Designing a minibinder against aspartyl-tRNA amidotransferase subunit B

The target is aspartyl-tRNA amidotransferase subunit B.

Target sequence: MELMDRLSSDMKSAMKNKEKQRLNVIRGLRASMQNEAIKLNKELDESEATAVLNREMKQRKDSLHEFENAGREDLAEQTRFEMNVISEYLPAPLSNEELESIVKETIQEQNASSMKDMGIVMSAVMPKISGKADGSQVNQLVKKHLSS

Starting binder sequence: SEDEEEVKFYVDALIEVIKEILKRGGKSLSDDDFEEIFDLARAIWNIGVSSGDAKLMAFSSKAEDAFIDIYMNEDDEDKESKYEYLLELLEKYQ

The predicted pose of the binder on its target:
């Protein structure tokens, strides 16, 4: 599949250019893809490969939170570097403007007016963002627009 | 079966080419040697996928990881044991 070919090409480039940190991230992503393919006993389709990437990104987001809370900026910086590399292989995230537009449209579509409608709005928004935005960010925006 | 014998033949042939490249380059893999071995390991992986052989897929993944370690580590104290591990891994499948 095209993603695995891209990861392989980028791995070779990182090796030739002596980009050790980038190489380690890409090598880890390839290993995660291969392990999933072994587990499923098949080549990953695009959806399955994207799910692996999202899982890798989530692990880094959780670690980043822990490192920041512990004051470990050295580990947080390393984690942010890794997240930036992984993000090269994910669909582009929604801009703040795009996300806010989706939230406002969804609130209007659901005829939502207050915090009691929070669950209905979130259920309707989540399919529209499809992993292109942080759930915490979406939650804050929905809350903002329902409470104004 | 004839399909299984044909797959084994192709896998064995690919492994022999990898071993020949390793003999040619010794414990110091050139960029070209790395590229060749990497492509051969991917061919073995693809055979594993198409034949539904998770053991072959796992073997090719381990072999790939082992020769990346050799290529990336210019540190002499680890290189000999990594080279021997890769050769043992390859020969186990023959």
């Amino acid at each position: 599949m095209e993603l695995m070919d891209r990861l392989s090409s980028d791995m070779k480039s990182a090796m030739k250019n002596k980009e050790k940190q980038r190489l380690n991230v890409i090598r880890g992503l390839r290993a995660s893809m291969q392990n999933e393919a072994i587990k499923l006993n098949k080549e990953l389709d695009e959806s399955e490969a994207t799910a692996v990437l999202n899982r890798e990104m989530k692990q880094r987001k959780d670690s980043l939170h822990e490192f920041e809370n512990a004051g470990r900026e050295d580990l947080a910086e390393q984690t942010r570097f890794e997240m930036n590399v992984i993000s090269e292989y994910l669909p582009a995230p929604l801009s703040n403007e795009e996300l806010e537009s989706i939230v406002k449209e969804t609130i209007q579509e659901q005829n939502a007016s207050s915090m009691k409608d929070m669950g209905i709005v979130m259920s309707a928004v989540m399919p529209k963002i499809s992993g292109k935005a942080d759930g915490s960010q979406v939650n804050q925006l929905v809350k903002k627009h329902l409470s104004s | 079966s004839e399909d299984e014998e044909e797959v084994k033949f192709y896998v064995d042939a690919l492994i022999e080419v990898i071993k020949e490249i390793l003999k040619r380059g010794g414990k110091s893999l050139s960029d070209d040697d790395f590229e060749e071995i990497f492509d051969l390991a991917r061919a073995i992986w693809n055979i594993g996928v198409s034949s539904g052989d998770a053991k072959l897929m796992a073997f090719s993944s381990k072999a790939e990881d082992a020769f990346i370690d050799i290529y990336m580590n210019e540190d002499d104290e680890d290189k000999e044991s990594k080279y021997e591990y890769l050769l043992e891994l390859l020969e186990k499948y023959q």

All structures and binding effects described here come from computation, not experiment.

Problem: The starting binder is the first template, the best design so far, against which a variant is judged. Its loop residue Glu74 has no lasting contact with the target. What does Glu74 to Lys do?

Solution: Predicted affinity holds steady, and the template stays. Lys74 finds no stable partner either, which probably explains why reversing the charge matters so little.

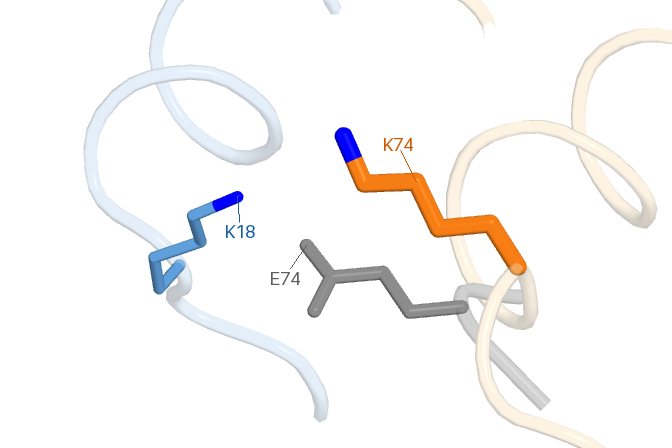
Glu74 to Lys near the target's Lys18, with the old side chain in gray, the new one in orange and target residues in blue. Only one of the repeated predictions is pictured each time, with dashes for its possible hydrogen bonds; only those that persist from model to model count as bonds in the text.

Problem: In the binder's second helix, Asp39 forms a salt bridge with the target's Lys12, and Trp45 rests against the target's Gln34, Ala37 and Ile38. What follows from Asp39 to Ser with Trp45 to Phe?

Solution: The pair is predicted to weaken binding and is dropped. Ser39 loses the salt bridge, and the smaller ring of Phe45 reaches only Gln34. Either loss could be responsible.

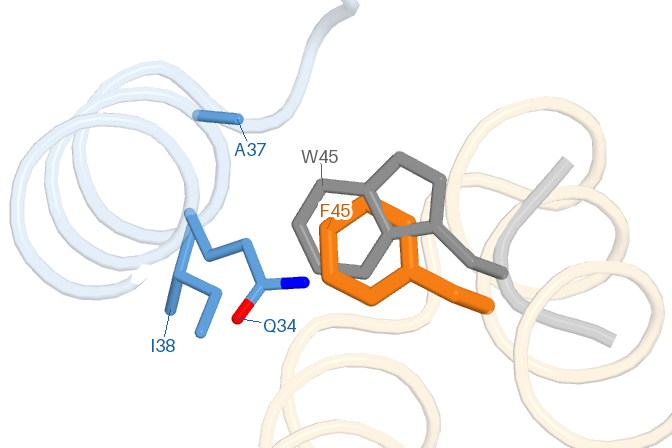
Trp45 to Phe, with the target's Gln34, Ala37 and Ile38.

Problem: In the binder's third helix, Met57 lies against the target's Ala37 and Ile38, while Glu64 pairs with the target's Arg30. How does Met57 to Ile fare together with Glu64 to Tyr?

Solution: Predicted affinity falls sharply, and the template is unchanged. The complex cannot be modelled with confidence, so there are no reliable new contacts to interpret, and the blame cannot be divided between the edits.

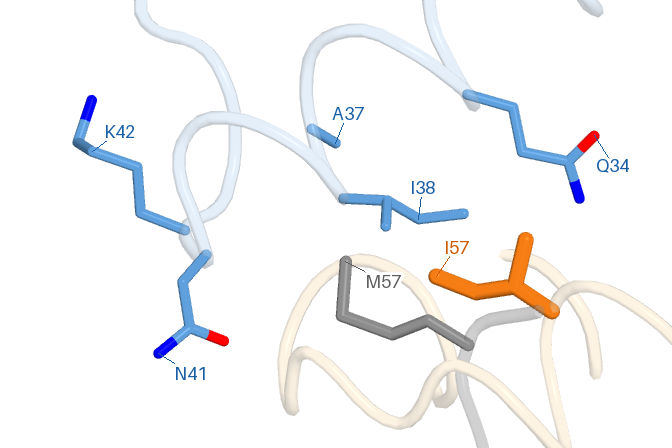
Met57 to Ile, with the target's Gln34, Ala37, Ile38, Asn41 and Lys42.

Problem: The binder's Phe38, in the second helix, sits against the target's Ser8, Met11, Lys12 and Arg30. Ala58, in the third, only grazes the target's Ile38. What comes of Phe38 to Ile plus Ala58 to Met?

Solution: Predicted affinity falls, so neither edit is kept. Met58 reaches the target's Ile38, but the isoleucine replacing Phe38 retains only Met11 and Lys12. The binder's Asp31 gains contact with Lys16, while its Glu35 loses a salt bridge to Lys12 and its Met72 leaves Met15. Removing the broad aromatic ring may cost more than the methionine adds.

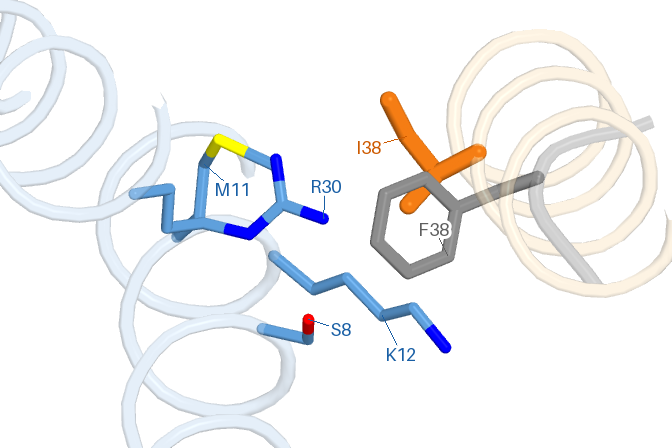
Phe38 to Ile, with the target's Ser8, Met11, Lys12 and Arg30.

Problem: What happens with Met57 to Ile alone, at the binder position that covers the target's Ala37 and Ile38?

Solution: This edit is predicted to weaken binding greatly and is discarded. Ile57 touches Gln34 and Ile38, and the binder shifts on the target. Despite some new contacts along the second helix, Trp45 comes away from Ala37 and Ile38, and Phe38 from Arg30. Isoleucine branches close to the backbone, so it probably cannot fit where flexible methionine does.

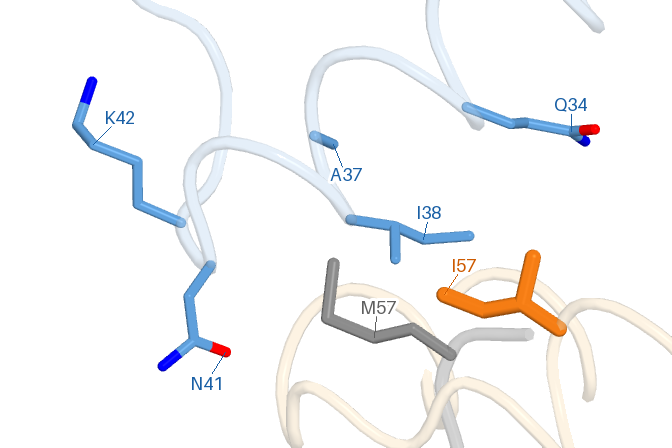
Met57 to Ile, shown beside the target's Gln34, Ala37 and Ile38.

Problem: The binder's Glu35, in the second helix, forms salt bridges with the target's Lys12 and Lys16, and Ala58 just brushes the target's Ile38. What is the effect of Glu35 to Lys with Ala58 to Leu?

Solution: There is a steep fall in predicted affinity, and the template stands. Lys35 makes no lasting contact. Leu58 meets Ile38, but the binder's Ser61 loses its hydrogen bond to Gln34, and Met72 moves from Met15 to Arg27. A positive charge facing lysines is a plausible cause, although the leucine may contribute.

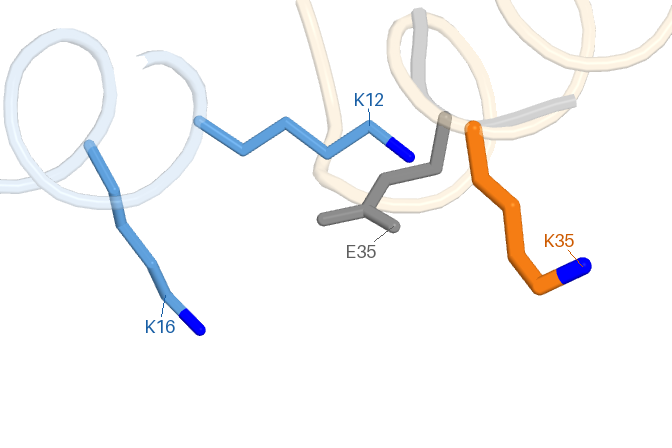
Glu35 to Lys, with the target's Lys12 and Lys16.

Problem: The binder's Glu64 makes a salt bridge with the target's Arg30. How does Glu64 to Ile do on its own?

Solution: Predicted affinity falls a long way, and the edit is set aside. Ile64 hardly reaches Arg30, and a new contact between the binder's Phe34 and the target's Lys12 does not compensate. The likely cost is leaving the arginine without a polar partner.

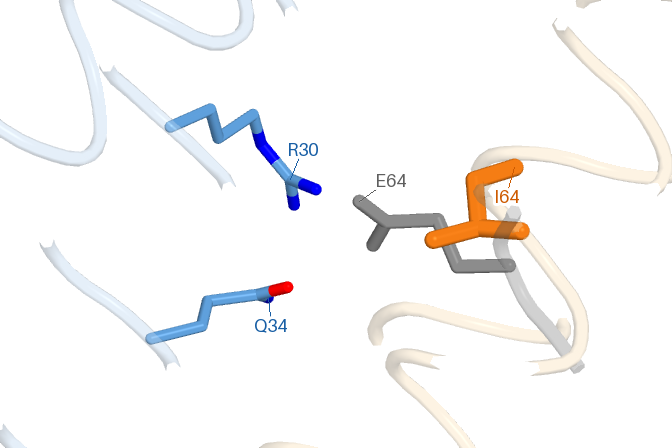
Glu64 to Ile, with the target's Arg30 and Gln34.

Problem: The binder's Glu35 pairs with the target's Lys12 and Lys16, while Ala54, in the third helix, skims the target's Ile38 and Asn41. What do Glu35 to Asp and Ala54 to Glu do together?

Solution: They are predicted to weaken binding and are not carried forward. The shorter Asp35 scarcely touches Lys12, and Glu54 makes no firmer contact than alanine did. Lost salt bridges or an unpaired new charge could each account for the result.

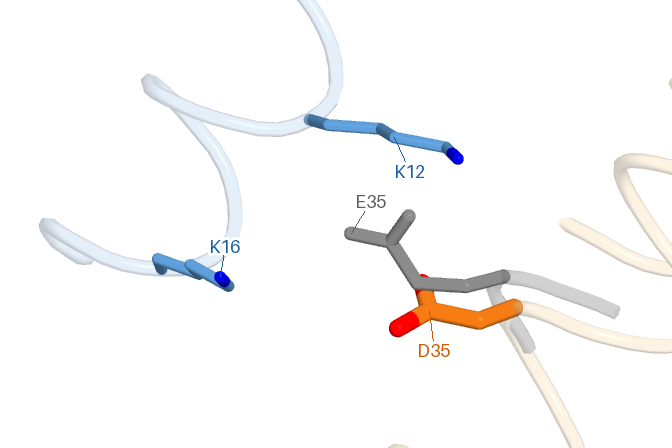
Glu35 to Asp, with the target's Lys12 and Lys16.

Problem: What does Glu64 to Gln do at the binder's salt bridge with the target's Arg30?

Solution: Predicted affinity is about the same, so the template keeps glutamate. Gln64 hydrogen bonds to Arg30 and Gln34, while the binder's Met72 trades Met15 for Arg27. Set beside the isoleucine variant, this suggests that the position needs a polar partner for the arginine, but not necessarily a charged one.

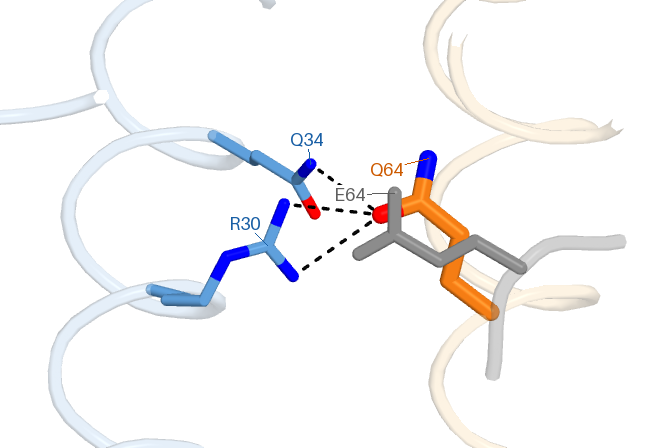
Glu64 to Gln, with the target's Arg30 and Gln34.

Problem: Ser61, in the binder's third helix, makes a hydrogen bond to the target's Gln34. What follows from Ser61 to Met?

Solution: Predicted affinity rises, and this variant becomes the template. Met61 lies across the target's Ala31, Gln34 and Asn35. Its long, flexible side chain probably buries enough surface to outweigh the hydrogen bond it gives up.

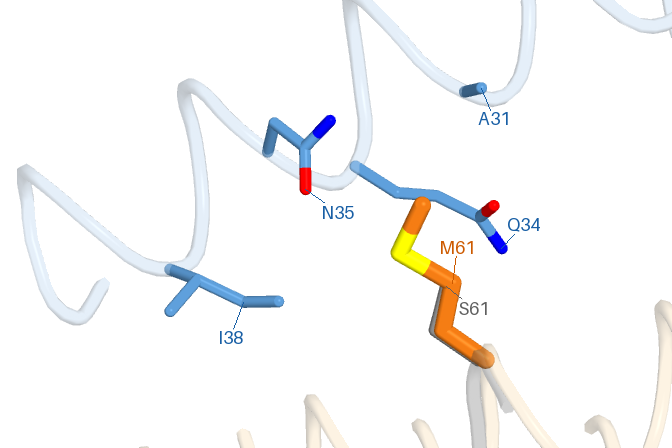
Ser61 to Met, with the target's Ala31, Gln34, Asn35 and Ile38.

Problem: In the new template, the binder's Asp39 only grazes the target's Lys12, and Glu74 has no steady partner. What about Asp39 to Glu with Glu74 to Asp?

Solution: Predicted binding is essentially unchanged, and neither edit is adopted. The longer Glu39 forms a salt bridge with Lys12, and Asp74 brushes the target's Lys20. The bridge may add little because the binder's Glu35 already pairs with that lysine.

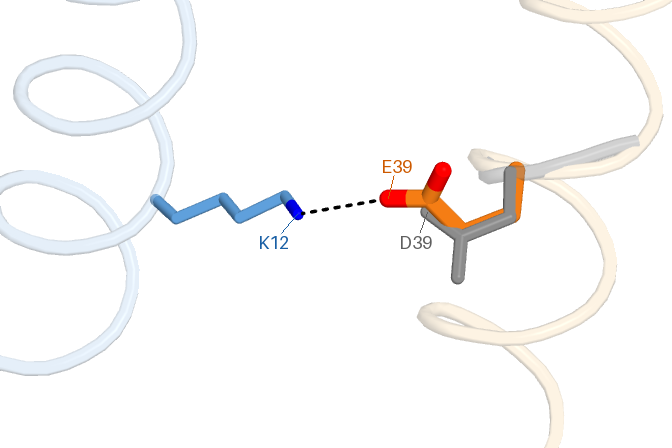
Asp39 to Glu, with the target's Lys12.

Problem: Ile68, in the binder's third helix, nestles against the target's Met11, Met15 and Arg27. What is the result of Ile68 to Ala?

Solution: Predicted affinity stays level, and isoleucine remains in the template. Ala68 keeps Met15 and Arg27, and the binder shifts. Trp45 loses Gln34, Ala37 and Ile38, while Phe38 gains Met15, Asp39 pairs with Lys12 and Arg42 hydrogen bonds to Ser8. These gains may offset the losses.

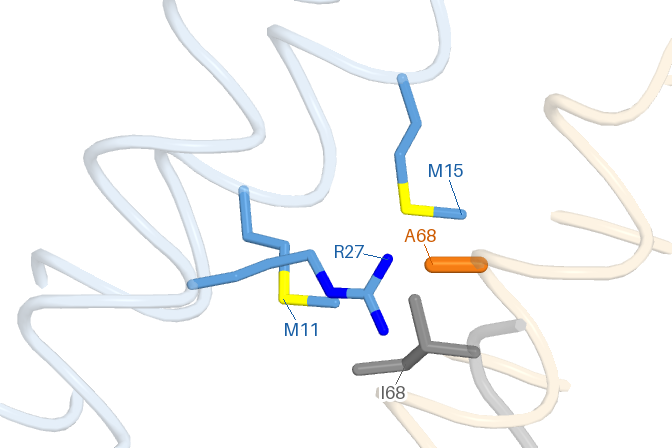
Ile68 to Ala, with the target's Met11, Met15 and Arg27.

Problem: The binder's Glu35 now lies against the target's Lys12 and forms a salt bridge with it. How does Glu35 to Asp fare alone?

Solution: There is no appreciable change in predicted affinity, so the template stays. Asp35 forms salt bridges with Lys12 and Lys16, suggesting that either acid can serve here. This casts suspicion on Ala54 to Glu in the earlier pairing, although that variant had a different template.

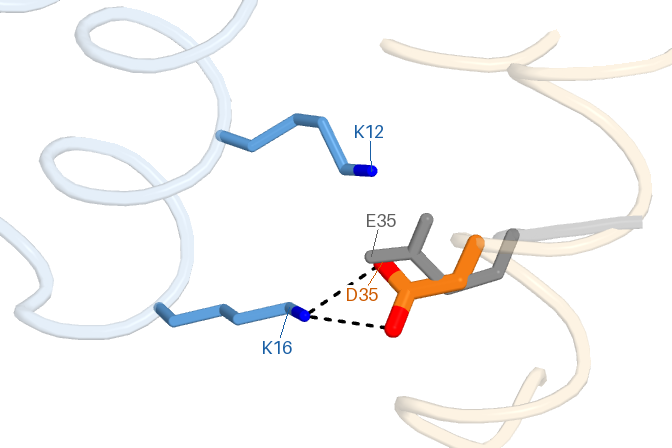
Glu35 to Asp, shown beside the target's Lys12 and Lys16.

Problem: Arg42, in the binder's second helix, pairs with the target's Asp5. Asp65, in the third, holds the target's Arg27 through a salt bridge and a backbone hydrogen bond. What do Arg42 to Lys and Asp65 to Ser do?

Solution: Together they are predicted to strengthen binding, and both enter the template. Lys42 preserves the bridge to Asp5. Ser65 keeps the backbone bond and replaces its salt bridge with a hydrogen bond to Arg27. The contacts do not explain the gain, and neither edit can be credited alone.

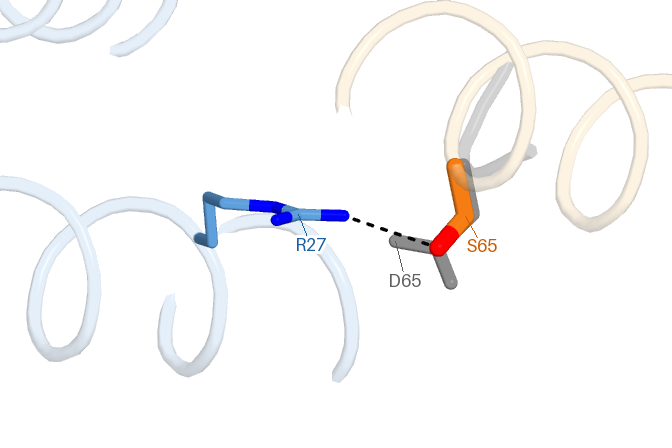
Asp65 to Ser, with the target's Arg27.

Problem: The binder's Trp45 spans the target's Gln34, Ala37 and Ile38. What happens when Trp45 to Phe is the only edit?

Solution: Predicted affinity falls sharply, and tryptophan is retained. Phe45 again reaches only Gln34, and the binder's Met61 loses Asn35. New salt bridges from Glu35 to Lys16 and from Asp39 to Lys12 do not make up the difference. Tryptophan's larger ring system appears necessary to cover this patch.

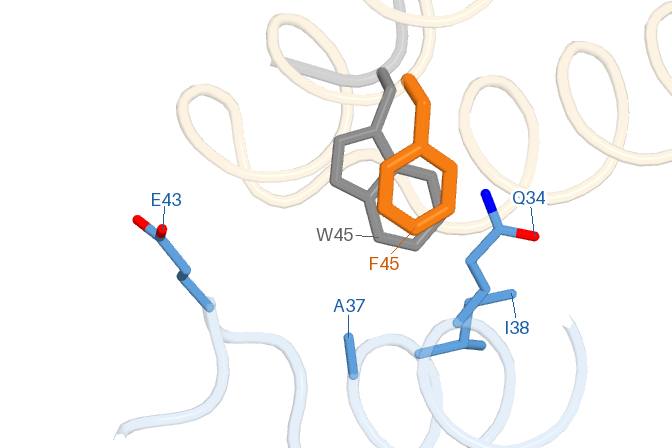
Trp45 to Phe, with the target's Gln34, Ala37, Ile38 and Glu43.

Problem: Val49, in the binder's second helix, just brushes the target's loop residues Lys42 and Glu43, and Ala58 hardly meets the target's Ile38. What comes of Val49 to Ile with Ala58 to Arg?

Solution: Predicted affinity rises, and both edits join the template. Ile49 settles against Lys42 and Glu43, and Arg58 against Ile38. The binder's Phe34 and Glu35 gain Lys16 and Phe38 gains Met15, while Met57 loses Ala37 and Met61 loses Ala31 and Asn35. The larger side chains plausibly fill gaps at this end of the interface, though their separate contributions are unknown.

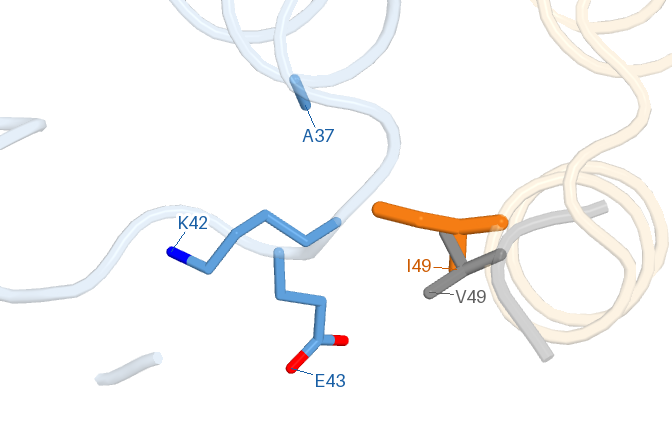
Val49 to Ile, with the target's Ala37, Lys42 and Glu43.

This variant is the best overall, carrying Arg42 to Lys, Val49 to Ile, Ala58 to Arg, Ser61 to Met and Asp65 to Ser. It is predicted to bind far more strongly than the starting design, with a confidently modelled interface.

Final binder sequence: SEDEEEVKFYVDALIEVIKEILKRGGKSLSDDDFEEIFDLAKAIWNIGISSGDAKLMRFSMKAESAFIDIYMNEDDEDKESKYEYLLELLEKYQ

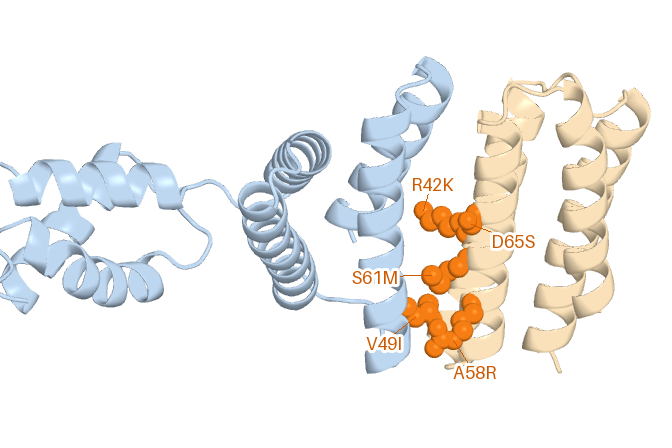
The whole final complex, with the target in pale blue, the binder in pale orange and side chains that differ from the start as orange spheres.

For this target, the predictions favor a binder that covers two patches with bulky side chains. Around the target's Gln34, Ala37 and Ile38, that means tryptophan at binder position 45 and flexible methionines at 57 and 61, with Ile49 and Arg58 favored as a pair. Around the target's Met11 and Met15, the binder supplies Phe34, Phe38, Ile68, Tyr71 and Met72, although position 68 tolerates alanine.

The predictions also favor polar partners for the nearby charges: an acid at binder position 35 for Lys12 and Lys16, glutamate or glutamine at 64 for Arg30, and Asp69 for Arg27. The binder's Lys42, facing Asp5, and Ser65, facing Arg27, are favored together. The clearest things to avoid are phenylalanine at 45 and isoleucine at 57 or 64. Lysine at 35, isoleucine at 38 and glutamate at 54 are also suspect, though each appears only alongside another edit.